# Mutating a minibinder against an Enterococcus N-acetyltransferase

The target is an N-acetyltransferase from Enterococcus.

Target sequence: MQEDYKQVFDNWTSKSNVALYTTWEAHENISVTQNYISWIVEQYKQEDFYCWGIEYKGKLVGEISVVEKIDDYDICGIGYVLGEEFWGKGIMTEACSCILDYLFEEIGYRKIIAGCDELNIGSSKVLENVGMTLEGILRQHIIRKNGTFGNNKLYGIFLNEFQQHNKFNI

Starting binder sequence: RRRRSKTEHRLRPIPPSPDAPHLSEFTIRRFEDEDDPDAPPVTVVTRRRRRPDGSIEVVRKEFTIN

This is the structural model for those sequences.
């Protein structure tokens, strides 16, 4: 537990460049991260709360979670974050593919969506690599931390599209 | 009969919690054929979940990410 707080803080929540396109501010001190993790622990009591830490080479390096649900239509939205040191290694693409498979096959969602700031090229690349389709660009849908408006890219994927993109062997 | 290097990711609760039995955990391993670098990598995902009776469900899937 204490090891996890430090890794979360050191590897992504304290990092301004990781937080650049997020809705949350980089954590100023480890107490902010401890409070965030305490909130997650409380949310784990809900059977439909999905939040995973990503562990790579024995280190927590990021997280992936369901951040949005449209219950009447069996649609969920995912969000993720990865520490900058771990970008460009395929880590999030693999984690995202794994979670998409689970959300489709075991939980039974019909459609999965995700959004990202148009300027966040790394995030949009992950979504495209896992087979999601760009469905639109929502003009001035984001207020960035510097006060300017940004465009939000909205992606979606259905089960059949996911299966075509990711072939299962053996 | 393929020789492979492997990498490993895990997806788990933060922190590990006995109070999140519904949350599946995953081990993701990527295997590459060292004798044929043109062969696509194979990804093996092992999902673990604790059932209400205390037993552990384990499901293994293999796939190729295009």
């Amino acid at each position: 537990m204490q090891e996890d707080y430090k890794q979360v803080f050191d590897n992504w929540t304290s990092k301004s460049n990781v937080a650049l396109y997020t809705t949350w501010e980089a954590h100023e001190n480890i107490s902010v991260t401890q409070n965030y993790i305490s909130w997650i622990v409380e949310q784990y009591k809900q059977e439909d709360f999905y939040c995973w830490g990503i562990e790579y080479k024995g280190k927590l390096v990021g997280e992936i979670s369901v951040v949005e649900k449209i219950d009447d239509y069996d649609i969920c939205g995912i969000g993720y974050v990865l520490g900058e040191e771990f970008w460009g290694k395929g880590i999030m693409t693999e984690a995202c593919s794994c979670i998409l498979d689970y959300l489709f096959e075991e939980i039974g969602y019909r459609k999965i969506i995700a959004g990202c700031d148009e300027l966040n090229i790394g995030s949009s690349k992950v979504l495209e690599n896992v087979g999601m389709t760009l469905e639109g660009i929502l003009r001035q849908h984001i207020i960035r931390k510097n006060g300017t408006f940004g465009n939000n890219k909205l992606y979606g994927i259905f089960l059949n599209e996911f299966q075509q993109h990711n072939k299962f062997n053996i | 009969r393929r020789r492979r290097s492997k990498t490993e990711h895990r997806l788990r609760p933060i922190p590990p919690s006995p109070d999140a039995p519904h949350l599946s955990e995953f081990t993701i391993r990527r295997f590459e054929d060292e004798d044929d670098p043109d062969a696509p990598p194979v990804t093996v995902v092992t999902r673990r979940r604790r059932r209400p009776d205390g037993s552990i469900e384990v499901v293994r899937k293999e796939f190729t990410i295009n």

Every structure and outcome here is a computer prediction, and none has been checked by experiment.

## The binder's long loop and flanking strands

Suppose only mutants predicted to bind better than the incumbent, the best design so far, are worth keeping. Does H22L with E62Q qualify?

Result: It doesn't; predicted binding is flat. Binder L22 still touches target E47 but loses histidine's contact with Y44 and its hydrogen bonds to the Q46 and F49 backbone. Binder Q62 lets go of target N169 and I170. These contacts appear dispensable.

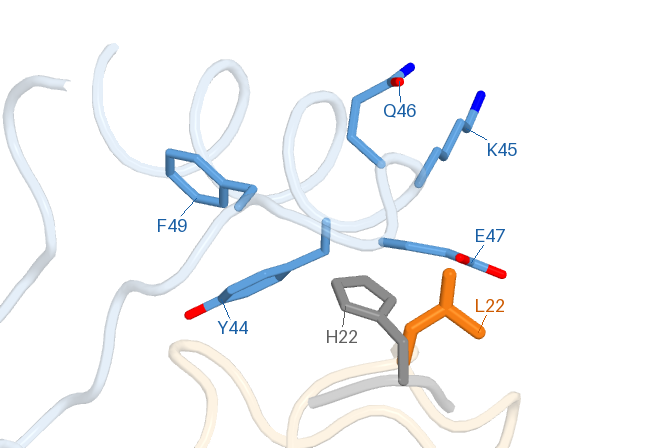
H22L beside target Y44, Q46, E47 and F49, with the old side chain gray, the new one orange and target residues blue. These views use one predicted model apiece and draw its polar contacts as dashes; the description keeps to bonds found in a majority of the models.

Does P16L with R30N impair predicted binding?

Result: No; it is left intact. Binder L16 gains a backbone hydrogen bond to target D4, which proline only grazed. On strand 2, binder N30 replaces a salt bridge to target E94 with a hydrogen bond, so that charge pair seems optional.

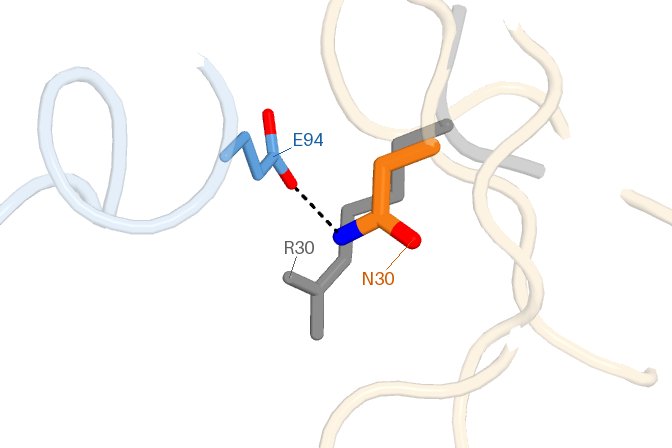
R30N beside target E94.

Does H9R with R12E improve modelled recognition of the target?

Result: No, it worsens greatly, and the pose changes. On strand 1, binder H9 lay against target Y56, I91 and E94, whereas R9 finds no stable partner. Binder R12 formed salt bridges with target D4 and E55, which would plausibly repel glutamate. Either mutation could be responsible.

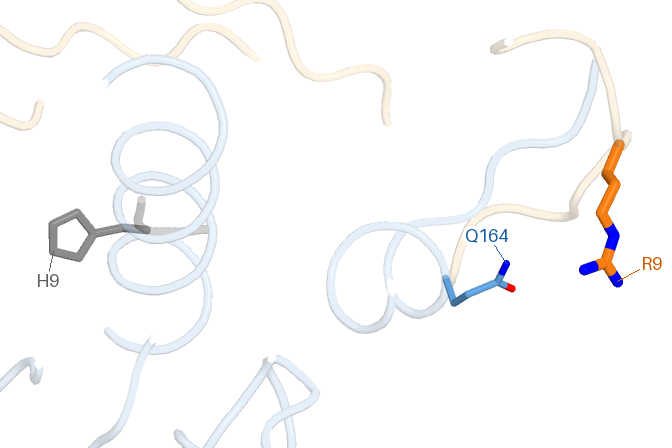
H9R near target Q164, with the incumbent overlaid on the mutant's pose.

Does R10E with P15L earn a place by raising predicted binding?

Result: It doesn't; binding is about level. Binder E10 loses the salt bridge to target E55 but keeps the backbone hydrogen bond, which probably matters more. In the loop, binder L15 trades target V41 for Y5.

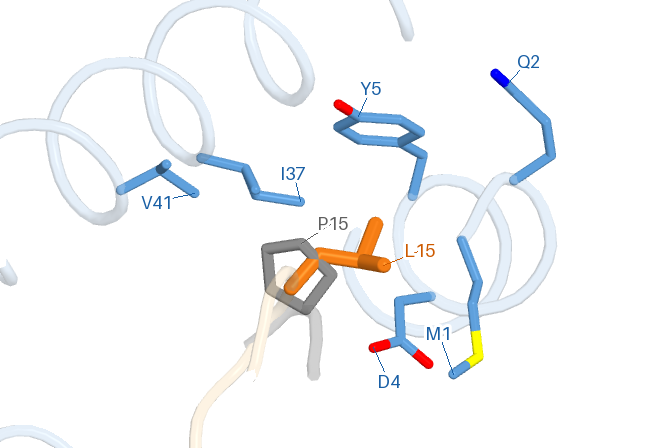
P15L among target M1, D4, Y5 and V41.

## Around the target's W52 and C98

Is L11K with I14L expected to impair binding?

Result: Yes, severely; the model cannot place the mutant reliably. Binder L11 sat among target W52, I54, A95, C98 and I99, a nonpolar pocket where burying lysine's charge should be costly. That seems a likelier cause than the conservative swap at binder I14, beside target W12 and W52, though neither is tested alone.

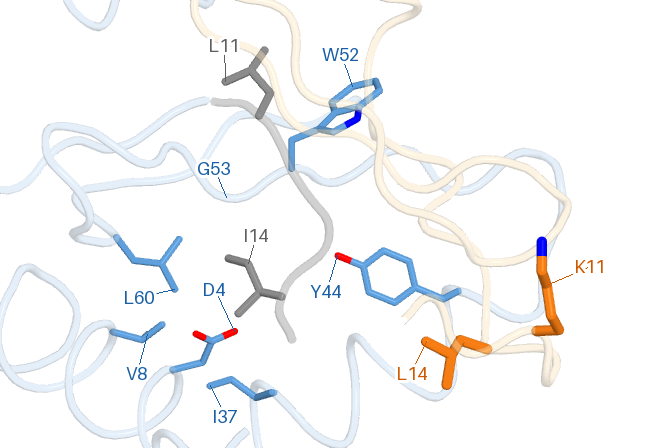
I14L and L11K overlaid on the incumbent's pose, near target I37, Y44, W52 and G53.

Does F26H with I28V confer better predicted recognition?

Result: No, recognition worsens. On strand 2, binder H26 keeps phenylalanine's neighbours, target W52, C98, I99 and Y102, but its polar ring may suit them less. The shorter V28 retains target C98 and loses E94. Binder R47 also switches its salt bridge from target E106 to D101.

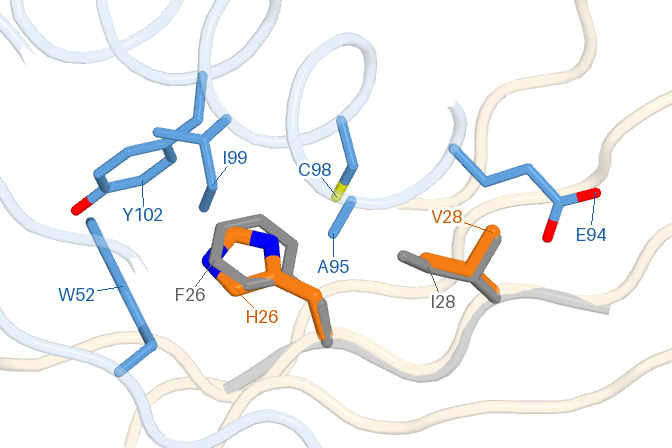
F26H and I28V against target W52, E94, C98, I99 and Y102.

If a predicted gain in binding is required, does I28M with E62K pass?

Result: It doesn't; binding hardly moves. Binder M28 stays nonpolar, keeping target C98 and exchanging E94 for A95. Binder K62 loses target N169 and I170, again suggesting that this strand 4 position contributes little.

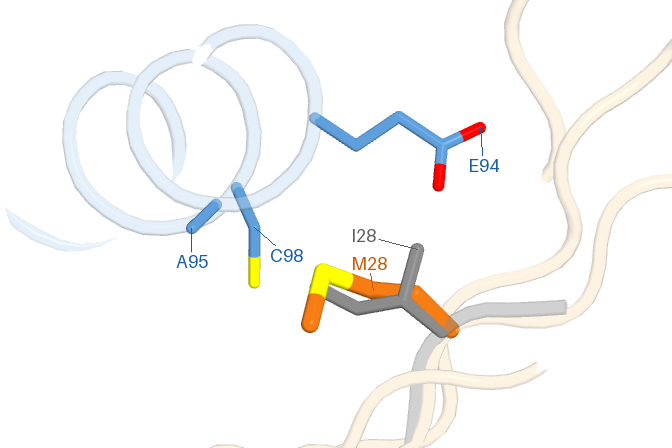
I28M beside target E94, A95 and C98.

Does I14M with A20F weaken modelled binding?

Result: No; it holds steady. Binder M14 keeps its backbone hydrogen bond to target Y44 and exchanges I37 and W52 for L60 and E63. Binder F20 adds target V41 and K45, while binder L23 slips off target Y50 and W52. Gains and losses may cancel.

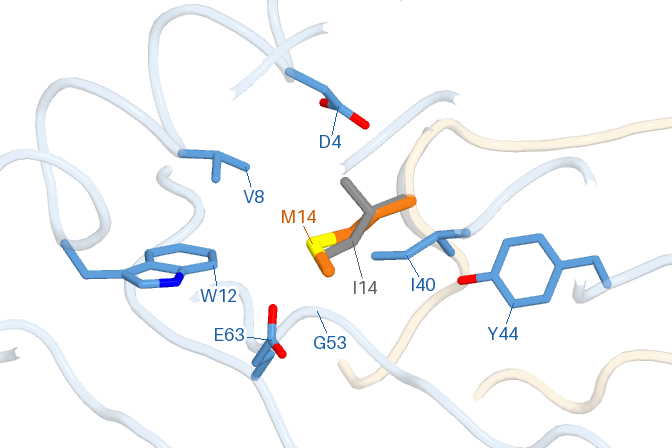
I14M among target W12, Y44, G53 and E63.

## The target's E94 and the rim around Y44

Is H9I with H22Y predicted to improve recognition?

Result: Yes, recognition improves, and this mutant becomes the incumbent. Binder I9 gives up target Y56 and a hydrogen bond to E94 but rests against I91 and E94, a plausible fit for a nonpolar side chain. Binder Y22 hydrogen-bonds to the backbone of target Y44 and F49, and its larger ring also reaches Y50. The credit cannot be divided.

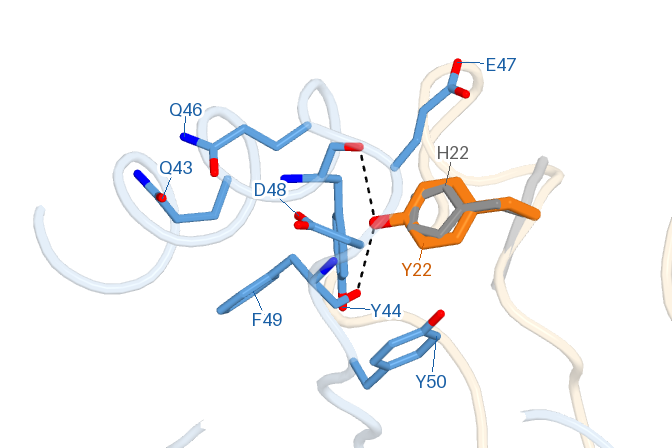
H22Y beside target Y44, E47, F49 and Y50.

Does R12H with R30D make the cut by improving predicted binding?

Result: It doesn't; binding is essentially unchanged. Binder H12 loses the salt bridges to target D4 and E55 but hydrogen-bonds to E55 and keeps its backbone pairing with G53. Binder D30 puts a negative charge near target E94 without evident cost. Neither arginine looks essential.

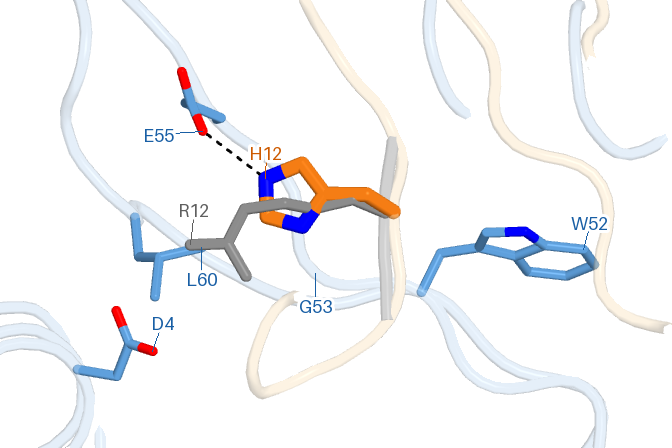
R12H near target D4, G53 and E55.

Does T7R with T43I harm computed binding?

Result: No, it improves binding, and both mutations join the incumbent. Binder T7 touched only target Y56. The longer, positive R7 also reaches I91, hydrogen-bonds to the K89 backbone and forms a salt bridge with E94. On strand 3, binder I43 replaces a hydrogen bond to target E94 with close packing. Either or both may help.

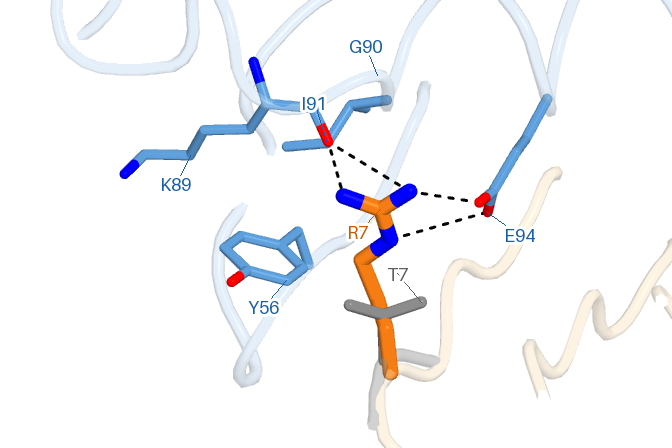
T7R beside target Y56, K89, I91 and E94.

Does R7Y with R47H sharpen predicted recognition?

Result: No, recognition declines. Binder Y7 hydrogen-bonds to target E94 but loses the salt bridge, along with K89 and I91. On strand 3, binder H47 still touches target Y102 and E106 but loses the salt bridge to E106. Removing positive charge near these glutamates may explain the drop.

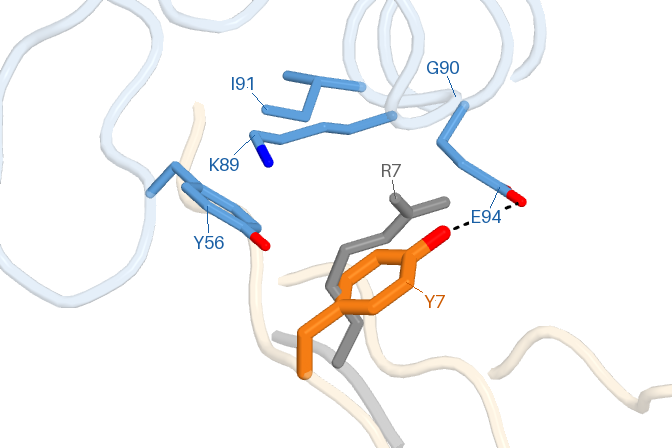
R7Y near target Y56, K89, I91 and E94.

## The binder's first strand, loop and fourth strand

With only predicted improvements accepted, does I9K with L23F qualify?

Result: It doesn't; binding falls sharply, and no dependable pose emerges. Binder I9 lay against target I91 and E94, and lysine, like arginine earlier, may fit poorly despite the nearby acid. Binder L23 nestled among target Y44, Y50 and W52, where phenylalanine may be too bulky. The cause remains open.

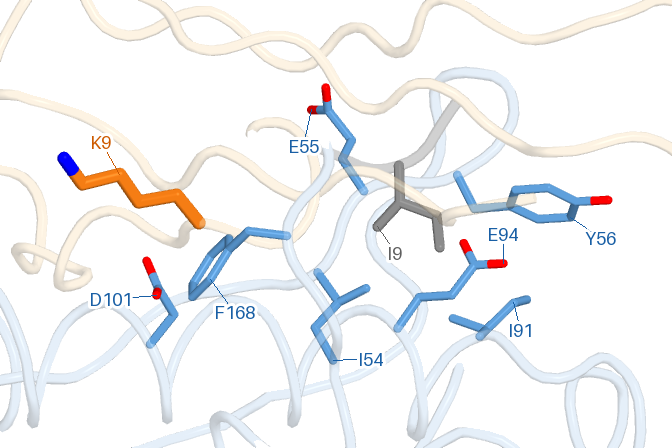
I9K overlaid on the incumbent's pose, near target Y56, I91 and E94.

Is R12K with P16I predicted to impair binding?

Result: No; binding is preserved. Binder K12 keeps the salt bridge to target E55 and the backbone bond to G53, but loses D4 and L60. Binder I16 gains packing and a backbone hydrogen bond with target D4, without net benefit.

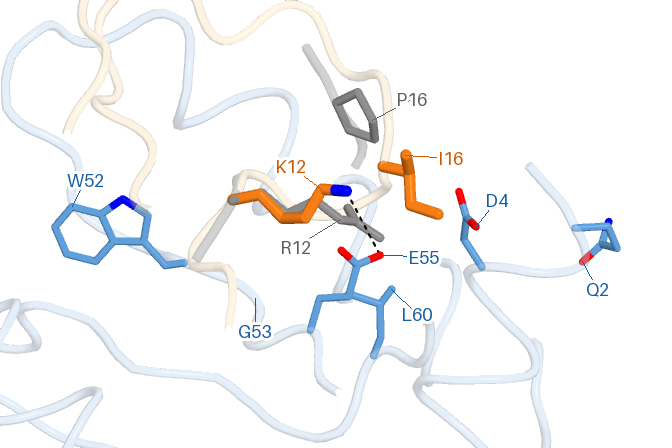
R12K and P16I near target D4, G53, E55 and L60.

Does the model expect better recognition from L11Y with I14M?

Result: No, it expects worse. Binder Y11 keeps target W52 and I54 but trades C98 and I99 for I64 and A95. Binder M14 leaves target D4 and W52 for neighbours including V8 and W12. Since I14M was tolerated in another pairing, tyrosine's bulk and hydroxyl are the likelier problem.

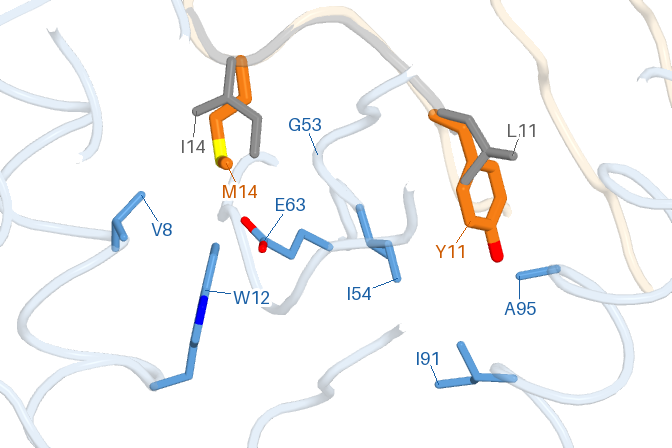
I14M and L11Y among target V8, W12, I54 and A95.

Is L23G with F63L worth keeping for its predicted binding?

Result: It isn't; binding goes down. Without a side chain, binder G23 loses target Y44, Y50 and W52. On strand 4, binder L63 loses target F168 and only brushes S97. Both remove nonpolar contact, so either could account for the loss.

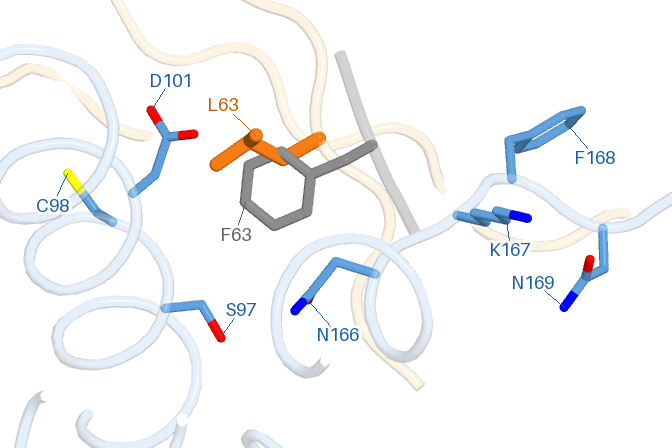
F63L near target S97 and F168.

Does K61R with F63W reduce expected binding?

Result: No; it stays about the same. Binder R61 preserves the salt bridge to target D101. Binder W63 keeps target S97 and F168, adds C98 and hydrogen-bonds to N166. The contacts do not explain why these additions bring no gain.

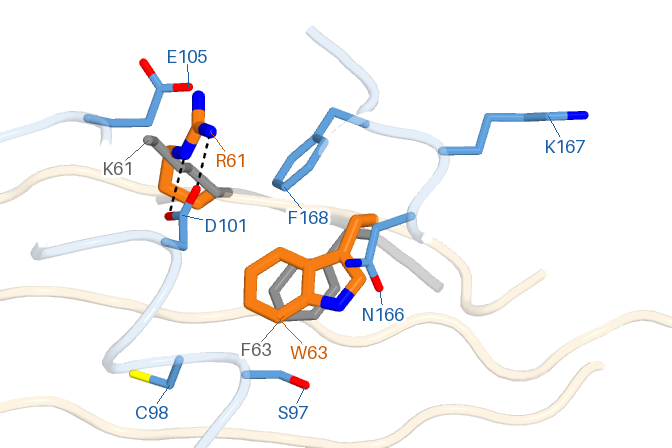
F63W and K61R beside target S97, D101, N166 and F168.

Does L11Q with I43H improve computed recognition?

Result: No, it is far worse, with no trustworthy pose. Glutamine brings a polar amide to binder position 11, whose leucine lay among target W52, I54, C98 and I99. Binder I43 rested against target E94, and its replacement may contribute, but the other leucine substitutions point toward position 11.

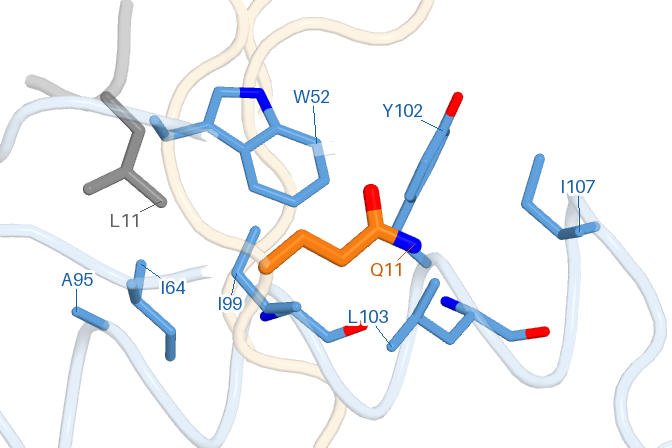
L11Q overlaid on the incumbent's pose, near target W52, A95 and I99.

## The interface as a whole

The best design carries T7R, H9I, H22Y and T43I. Its modelled interface is confident, and it is predicted to bind far better than the start.

Final binder sequence: RRRRSKREIRLRPIPPSPDAPYLSEFTIRRFEDEDDPDAPPVIVVTRRRRRPDGSIEVVRKEFTIN

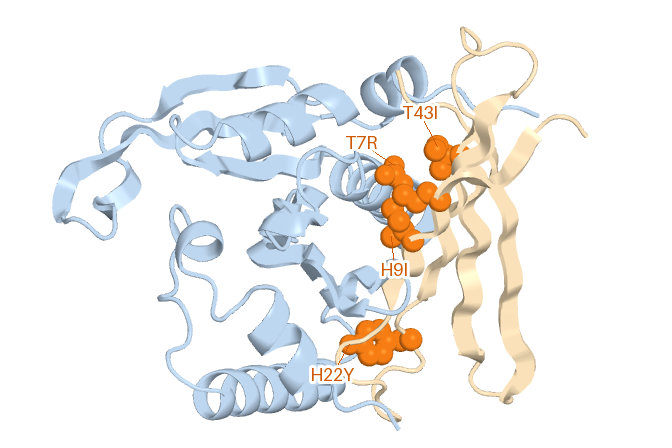
The final complex, with the target pale blue, the binder pale orange and side chains that differ from the start as orange spheres.

Because mutations come in pairs, preferences at single positions are inferences. The predictions favor a nonpolar core: binder L11 and F26 against target W52, C98 and I99, binder I28 or M28 against target C98, and binder L23 among target Y44, Y50 and W52. Around it, they favor binder I9 at target I91, Y22 at the target's Y44–Y50 rim, an aromatic at position 63 near target F168, and I43 beside target E94. Binder R7 and R47 supply positive charge for target E94 and E106, while strand 1 pairs with the backbone of target G53 and E55.

Binder positions 10, 15, 16, 20, 30 and 62 appear tolerant, and positions 12 and 14 accept some substitutions. The predictions argue against charged, polar or bulky residues at binder position 11, long positive side chains at 9, glutamate at 12, histidine at 26, and glycine or phenylalanine at 23.